# Fitting a nanobody to a DUF3303 domain-containing protein

This site on a DUF3303 domain-containing protein from Actinomycetes mixes nonpolar side chains with acidic groups and exposed loop backbone. A binder has to cover the greasy parts while replacing the hydrogen bonds that polar groups lose as water leaves.

Target sequence: MPLYLSLHQAPGLSVEEIAGNAPEVAQQVHATFRQLYVNTGSGFIVSVYEADDAKALEEEFERIGFPFDSINEIDFTQNAAELAEMVRQGDHV

Starting nanobody: QVQLQESGGGLVQAGGSLRLSCAASGYTSSIRAAGWYRQAPGKEREFVAAISEDGTPTYADSVKGRFTISRDNAKNTVYLQMNSLKPEDTAVYYCAAFGASGYKFLRYWGQGTQVTVSS

The predicted pose of the binder on its target:
């Protein structure tokens, strides 16, 4: 399934309010949850989900009550371990 | 159940200033923050600024240093002071309110007010 990175604004909400929807998110009806990144001071939120398409993810956001500003398909990721391995393999003198 | 009323839009020359107002009425106890989005013709609606109940402001990078958001709790009103306006700021400005009820996040919208910045 494609990976989607989505942007949200929820200024003025506490960590407890943001995380309190975890039981509904865990049902994963139209999309699969991967990760949530939150700046509680600003209310800037990034979510990462897998879904068949962006419309399916919109349906999941509507179901769980999570308004969004944009949904963006992601076709490449690299974590720290992968980066370190690439550097070792690509090293030259 | 929450109504948002914008005012203060209009036509202004580049380098000028405008002040937008947004008054909230109805069931406002669920609201945690209020602010502004804008939408230029042919573009996606974008976040501009918000201010939380405790007075903490947040700004999009494109408006930092030029726009100031503030609130008057007694009037249930949020203000956007827009200085050093540019033609790129031309858009419909929408008031937004941000809240929570149960486990759902809530977002309410005003009807929008036009801001036009001429060169």
């Amino acid at each position: 399934m494609p990976l989607y990175l989505s942007l949200h604004q929820a200024p003025g909400l506490s960590v407890e309010e943001i995380a309190g929807n975890a039981p509904e998110v865990a049902q994963q009806v139209h999309a699969t949850f991967r990760q949530l990144y939150v700046n509680t001071g600003s209310g800037f939120i990034v979510s990462v989900y897998e879904a068949d398409d962006a419309k399916a993810l919109e349906e999941e956001f509507e179901r769980i009550g999570f308004p969004f500003d944009s949904i963006n398909e992601i076709d490449f990721t690299q974590n720290a371990a992968e980066l370190a391995e690439m550097v070792r393999q690509g090293d030259h003198v | 159940q929450v109504q948002l009323q914008e005012s203060g839009g209009g036509l202004v020359q580049a380098g000028g200033s405008l002040r937008l107002s947004c008054a909230a009425s109805g069931y406002t106890s669920s609201i945690r923050a209020a602010g502004w989005y804008r939408q230029a013709p042919g573009k996606e609606r974008e976040f501009v600024a918000a201010i939380s109940e405790d007075g903490t402001p947040t700004y999009a990078d494109s408006v930092k240093g030029r726009f100031t958001i503030s609130r008057d709790n007694a009037k249930n009103t949020v203000y956007l002071q827009m200085n050093s306006l540019k033609p790129e700021d031309t858009a419909v400005y929408y008031c937004a309110a941000f809240g929570a009820s149960g486990y759902k996040f809530l977002r309410y919208w005003g009807q929008g007010t036009q801001v036009t910045v001429s060169s």

All structures and outcomes here are computed, and no binding has been measured. Each step changes the nanobody and is compared with the best design so far, which is replaced only when a variant scores above it. Numbering is sequential along each chain, not an antibody scheme.

## Step 1: L106→Y

L106, in the binder's CDR3 loop, has no lasting contact with the target. What does L106→Y do?

Prediction: The variant scores far below the start, and its position on the target is uncertain. The contacts do not explain the drop.

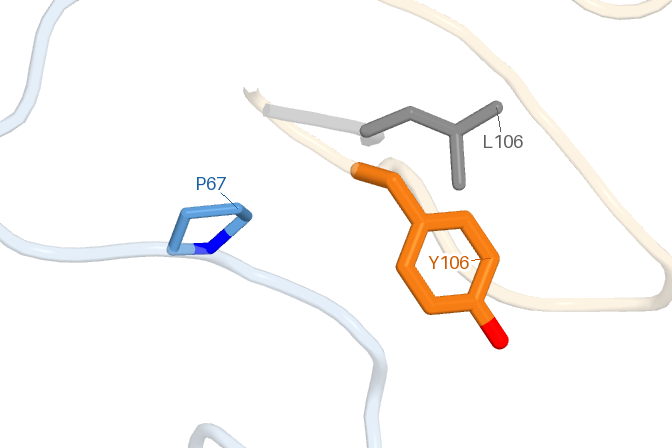
L106→Y beside target P67, with the old side chain gray, the new one orange and the target blue. The close-ups each come from a single predicted structure, whose polar contacts are dashed; the description keeps to bonds found in a majority of the models.

## Step 2: A50→N

A50 in CDR2 rests against target P11. How does A50→N fare?

Prediction: The change is computed to be strongly unfavorable, with no reliable binding geometry. A larger, polar amide may be a poor match for the nonpolar proline ring.

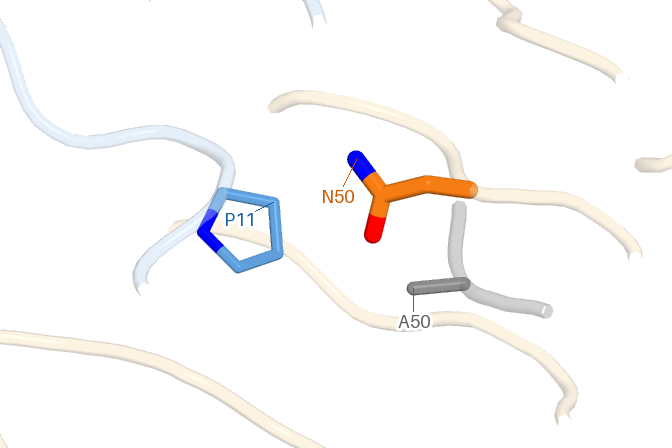
A50→N beside target P11.

## Step 3: F105→Q + L106→Y

F105 nestles among target A10, L13, I18, F66 and P67 and shares a backbone hydrogen bond with G65, while L106 has no steady partner. What follows from F105→Q + L106→Y?

Prediction: Predicted affinity is lower. Q105 keeps much of that seat and bonds to the backbone of target I18, but loses the packing against A10 and I18. Y106 grazes target P67. Reduced nonpolar contact may contribute, although L106→Y is costly alone.

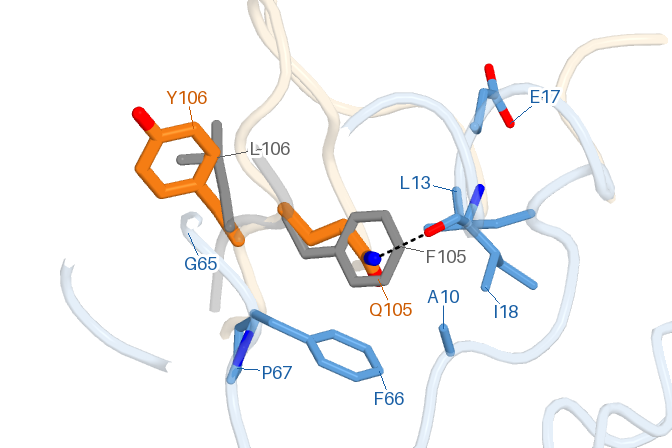
F105→Q + L106→Y with target L13, I18, F66 and P67.

## Step 4: Y103→T + K104→W

Y103 lies against target G20 and N21, its backbone bonding to N21. K104 touches target G65 and bonds to the backbone of R63. What about Y103→T + K104→W?

Prediction: The pair scores far below the start and cannot be placed reliably. Losing lysine's flexible hydrogen-bond donor may matter, but neither change is isolated.

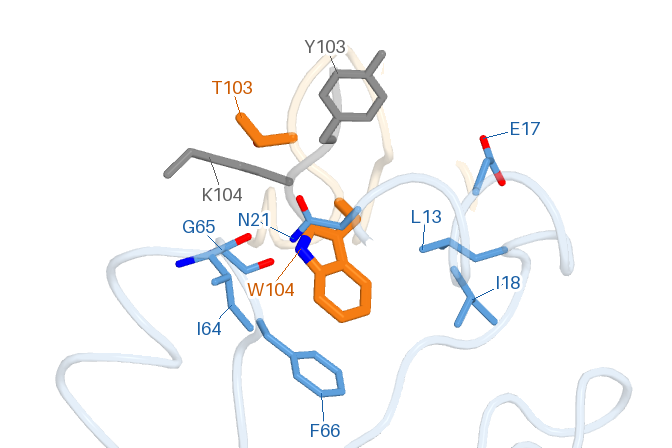
Y103→T + K104→W laid onto the earlier pose, near target N21, I64 and G65.

## Step 5: F105→Y

F105 occupies the patch around target L13, I18 and F66. What happens when F105→Y adds a hydroxyl?

Prediction: Predicted affinity is much lower, and no dependable complex emerges. The hydroxyl may have to shed water without finding a suitable partner.

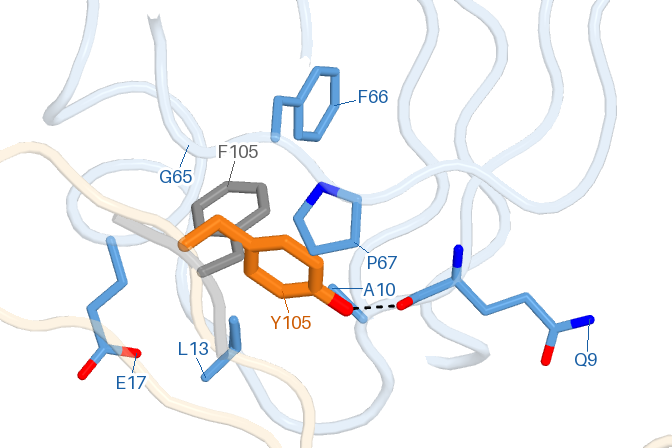
F105→Y among target A10, L13, F66 and P67.

## Step 6: A34→M + A100→S

A34 in CDR1 has no steady target contact, and A100 in CDR3 touches target L13. How does A34→M + A100→S compare?

Prediction: It scores above the start, and both changes are carried forward. S100 trades the contact with target L13 for a hydrogen bond to E17, while M34 stays off the interface. That bond is a plausible cause, though methionine could act within the nanobody.

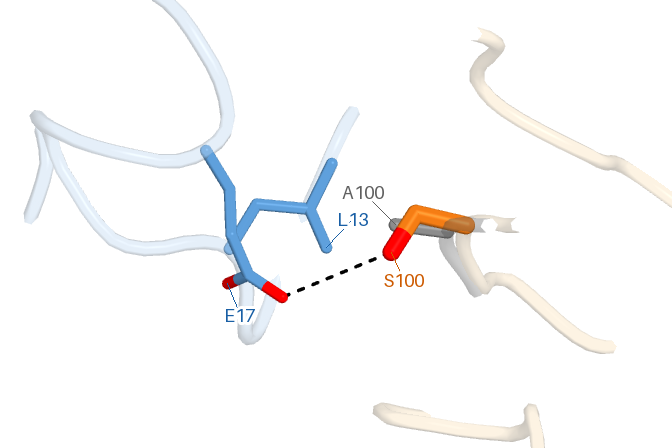
A100→S beside target L13 and E17.

## Step 7: S100→V + Y103→G

S100 bonds to target E17, and Y103 covers target G20 and N21. What is the effect of S100→V + Y103→G?

Prediction: Together they are computed to be very unfavorable. V100 meets target E17 without a hydrogen bond, G103 only brushes target N21 and I64, and binder Y37 loses its bond to target D69. Covering a carboxylate with valine may be costly, though the pair does not separate the causes.

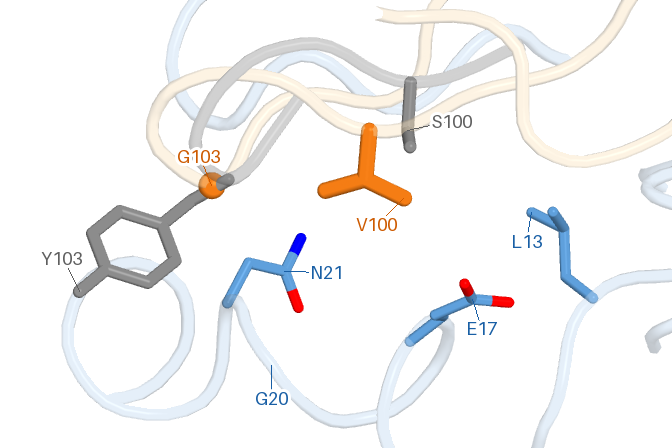
S100→V + Y103→G with target E17, G20 and N21.

## Step 8: Y103→L + K104→Q

Y103 contacts target G20 and N21, and K104 now simply leans on target G65. Where does Y103→L + K104→Q rank?

Prediction: It scores far below the best design so far. L103 retains only target G20, Q104 makes glancing contacts, and binder F105 leaves target I18. The loop probably sits more loosely.

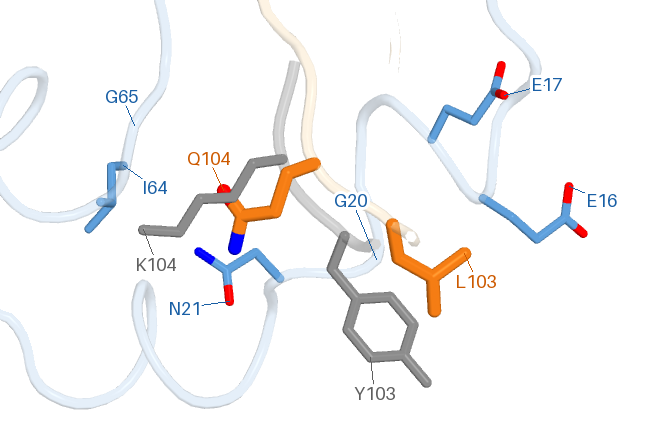
Y103→L + K104→Q near target G20, N21 and G65, with the old binder laid onto the new pose.

## Step 9: R32→E + G99→T

R32 in CDR1 touches target G12 and L13 and forms a salt bridge with E17. G99 in CDR3 skims target L13. What does R32→E + G99→T bring?

Prediction: Predicted affinity is far lower, with no trustworthy placement. E32 would likely repel target E17, and threonine might also strain the loop.

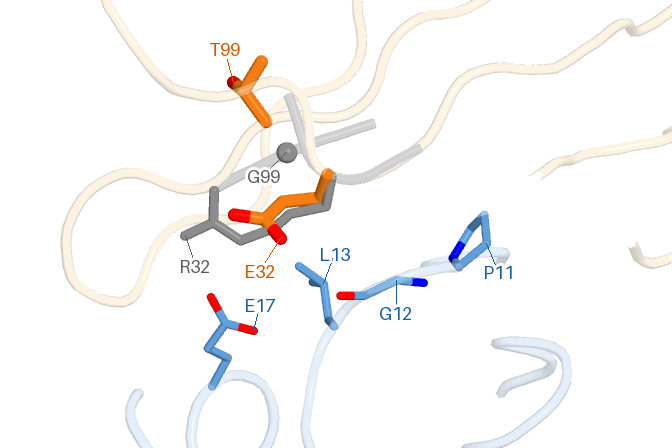
R32→E + G99→T laid onto the earlier pose, near target G12, L13 and E17.

## Step 10: G99→A + L106→Y

G99 just reaches target L13, and L106 still lacks a steady partner. How does G99→A + L106→Y perform?

Prediction: The pair is computed to be favorable and is kept. A99 has no lasting target contact, and Y106 brushes target P67. Binder K104 gains contact with target I64, and binder R107 bonds to the backbone of target Q9, while S100 and Y103 lose their hydrogen bonds. Given step 1, tyrosine's effect seems to depend on the surrounding sequence, perhaps through loop shape.

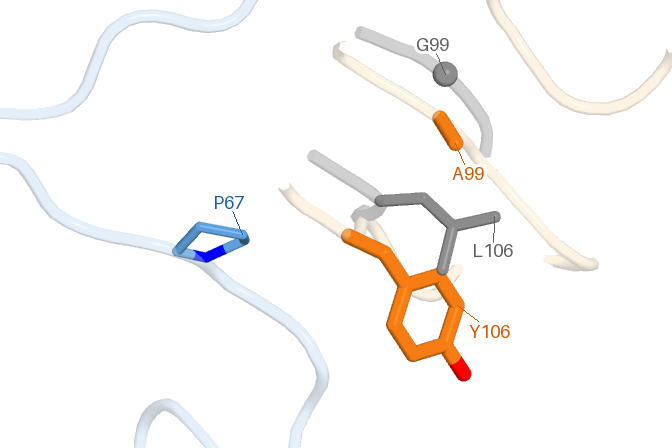
G99→A + L106→Y with target P67.

## Step 11: A33→W + K104→L

A33 in CDR1 sits on target P11. K104 lies along target I64 and G65 and bonds to the backbone of R63. What comes of A33→W + K104→L?

Prediction: The variant scores far below the best design so far, and its binding geometry is unresolved. Tryptophan may crowd the proline, and leucine's side chain cannot donate a hydrogen bond.

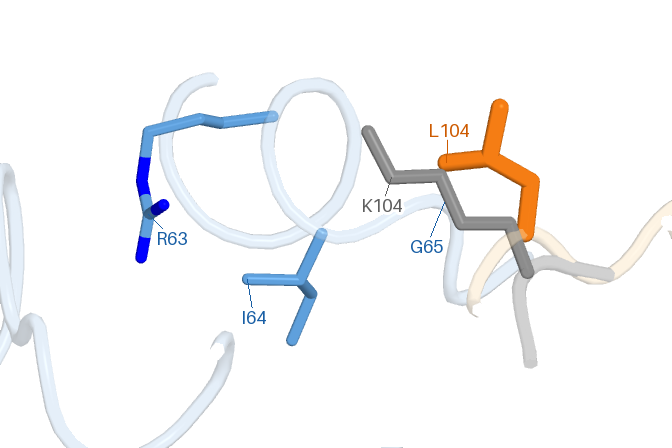
K104→L beside target R63, I64 and G65.

## Step 12: Y103→G

Y103 now rests on target E17, G20 and N21. What happens when Y103→G removes the side chain?

Prediction: Predicted affinity is higher, and the change is retained. The G103 backbone bonds to target N21, binder S100 regains its bond to target E17, and binder K104 reaches target E24. Glycine may let the loop settle against the helix. The loss in step 7 may therefore reflect valine or the different background.

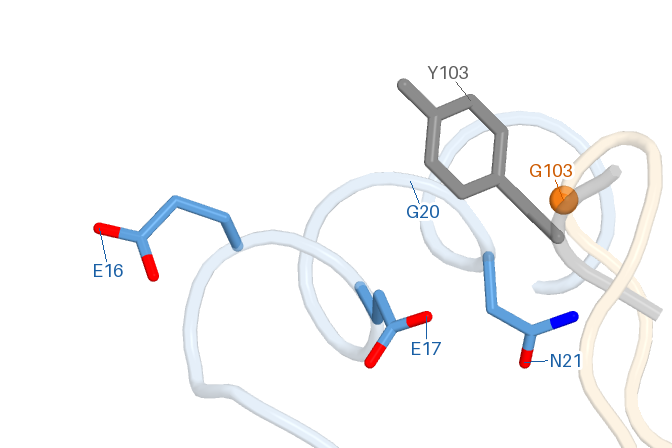
Y103→G beside target E17, G20 and N21.

## Step 13: A50→D + K104→D

A50 touches target P11, while K104 meets target E24, I64, G65 and the backbone of R63. How does A50→D + K104→D fare?

Prediction: This combination is computed to be strongly unfavorable. D50 still touches target P11, but D104 loses the backbone bond and puts negative charge near target E24. The binder's framework also loses contacts at Y37, F47 and T58. Both repulsion and charge burial could contribute.

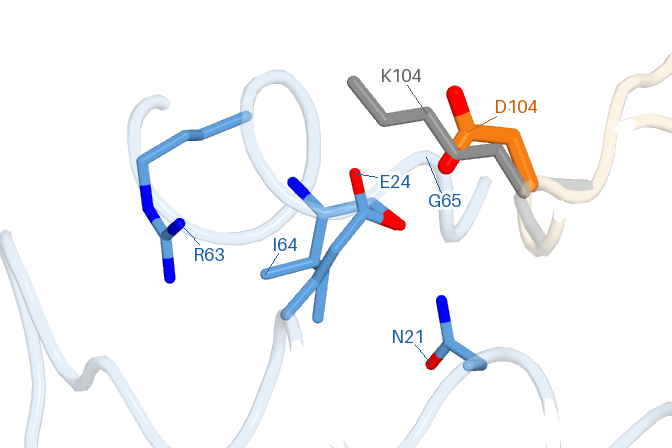
K104→D near target E24, R63, I64 and G65.

## Step 14: T58→S + Y106→L

T58 in CDR2 contacts target S42, and Y106 grazes target P67. What does T58→S + Y106→L do?

Prediction: Predicted affinity is much lower. Both new residues keep those partners, so direct contacts explain little. Binder K104 loses touch with target E24 and I64, suggesting an indirect shift in CDR3.

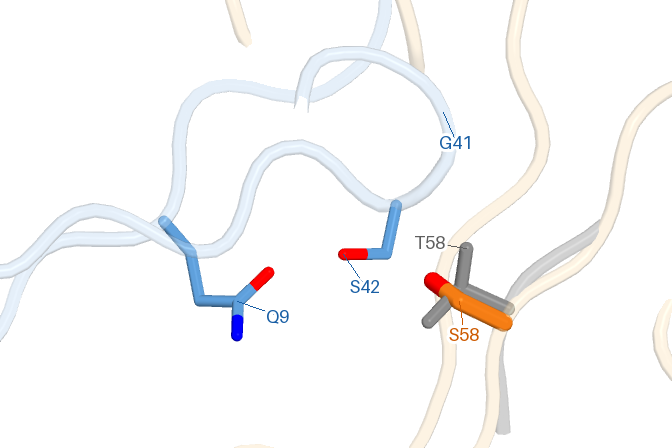
T58→S near target Q9, G41 and S42.

## Step 15: S100→Y + K104→I

S100 bonds to target E17, and K104 spans target E24, R63, I64 and G65. Where does S100→Y + K104→I land?

Prediction: It scores far below the best design so far. Y100 bonds to the backbone of target A10 and P11 and contacts L13, while I104 only skims target G65. The new interactions apparently cannot replace those of serine and lysine.

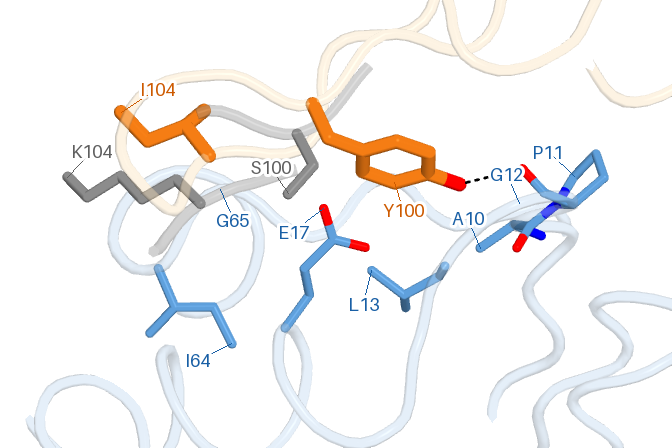
S100→Y + K104→I with target A10, P11, E17 and G65.

## Step 16: F105→L + R107→H

F105 now lies against target L13, E17, N21 and F66. R107 in CDR3 touches target P67, bonds to the Q9 backbone and forms a salt bridge with D69. What follows from F105→L + R107→H?

Prediction: The pair is computed to be highly unfavorable. L105 contacts target L13, F66 and P67 and keeps the backbone bond to G65. H107 retains target Q9 and P67 but loses D69. The missing salt bridge, the lost phenyl ring or both may be responsible.

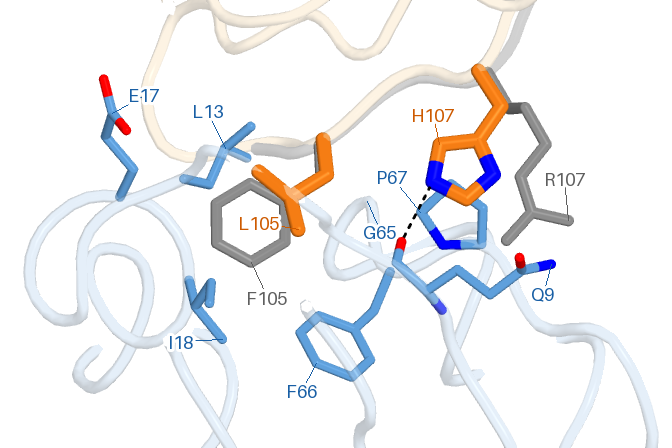
F105→L + R107→H with target Q9, L13, F66 and P67.

## Step 17: R32→H

R32 touches target G12 and forms a salt bridge with E17. How does R32→H compare?

Prediction: Predicted affinity is far lower. H32 hydrogen-bonds to target E17, but the salt bridge disappears and binder Y37 loses its bond to target D69. Histidine, shorter and mostly neutral, probably lacks the necessary reach and charge.

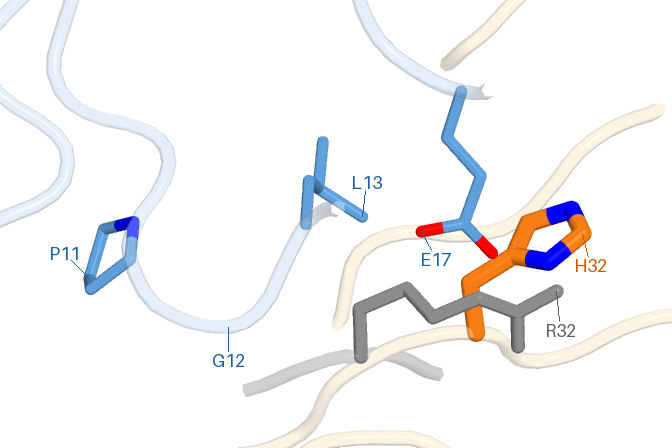
R32→H beside target G12, L13 and E17.

## What the predictions favor

The best design comes from step 12 and scores far above the start. It carries A34→M + G99→A + A100→S + Y103→G + L106→Y.

Final nanobody: QVQLQESGGGLVQAGGSLRLSCAASGYTSSIRAMGWYRQAPGKEREFVAAISEDGTPTYADSVKGRFTISRDNAKNTVYLQMNSLKPEDTAVYYCAAFASSGGKFYRYWGQGTQVTVSS

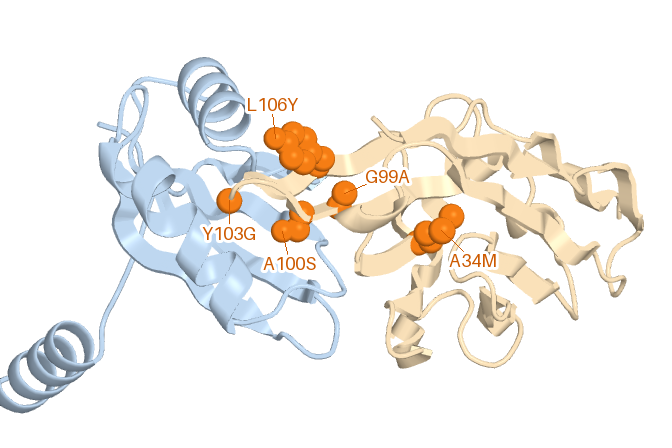
The final complex, with the target pale blue, the binder pale orange and side chains that differ from the start as orange spheres.

The predictions favor long, positive binder side chains near the target's acids: R32 at E17, K104 near E24 and the R63 backbone, and R107 at D69. Of these, only R32 is tested alone. They also favor phenylalanine at binder position 105, against target L13 and F66, and alanines at 33 and 50, against target P11. Binder Y37, F47, T58 and F98 complete the modelled interface.

In CDR3, the preferred combination has a small hydrogen-bond donor at 100 and glycine at 103, alongside A99 and Y106. G103 and Y106 also occur in poorly scoring variants, so their value may not transfer to other backgrounds.

The predictions argue against placing acids opposite the target's acids, adding bulk or polarity beside its P11, putting polar groups at binder position 105, and replacing K104.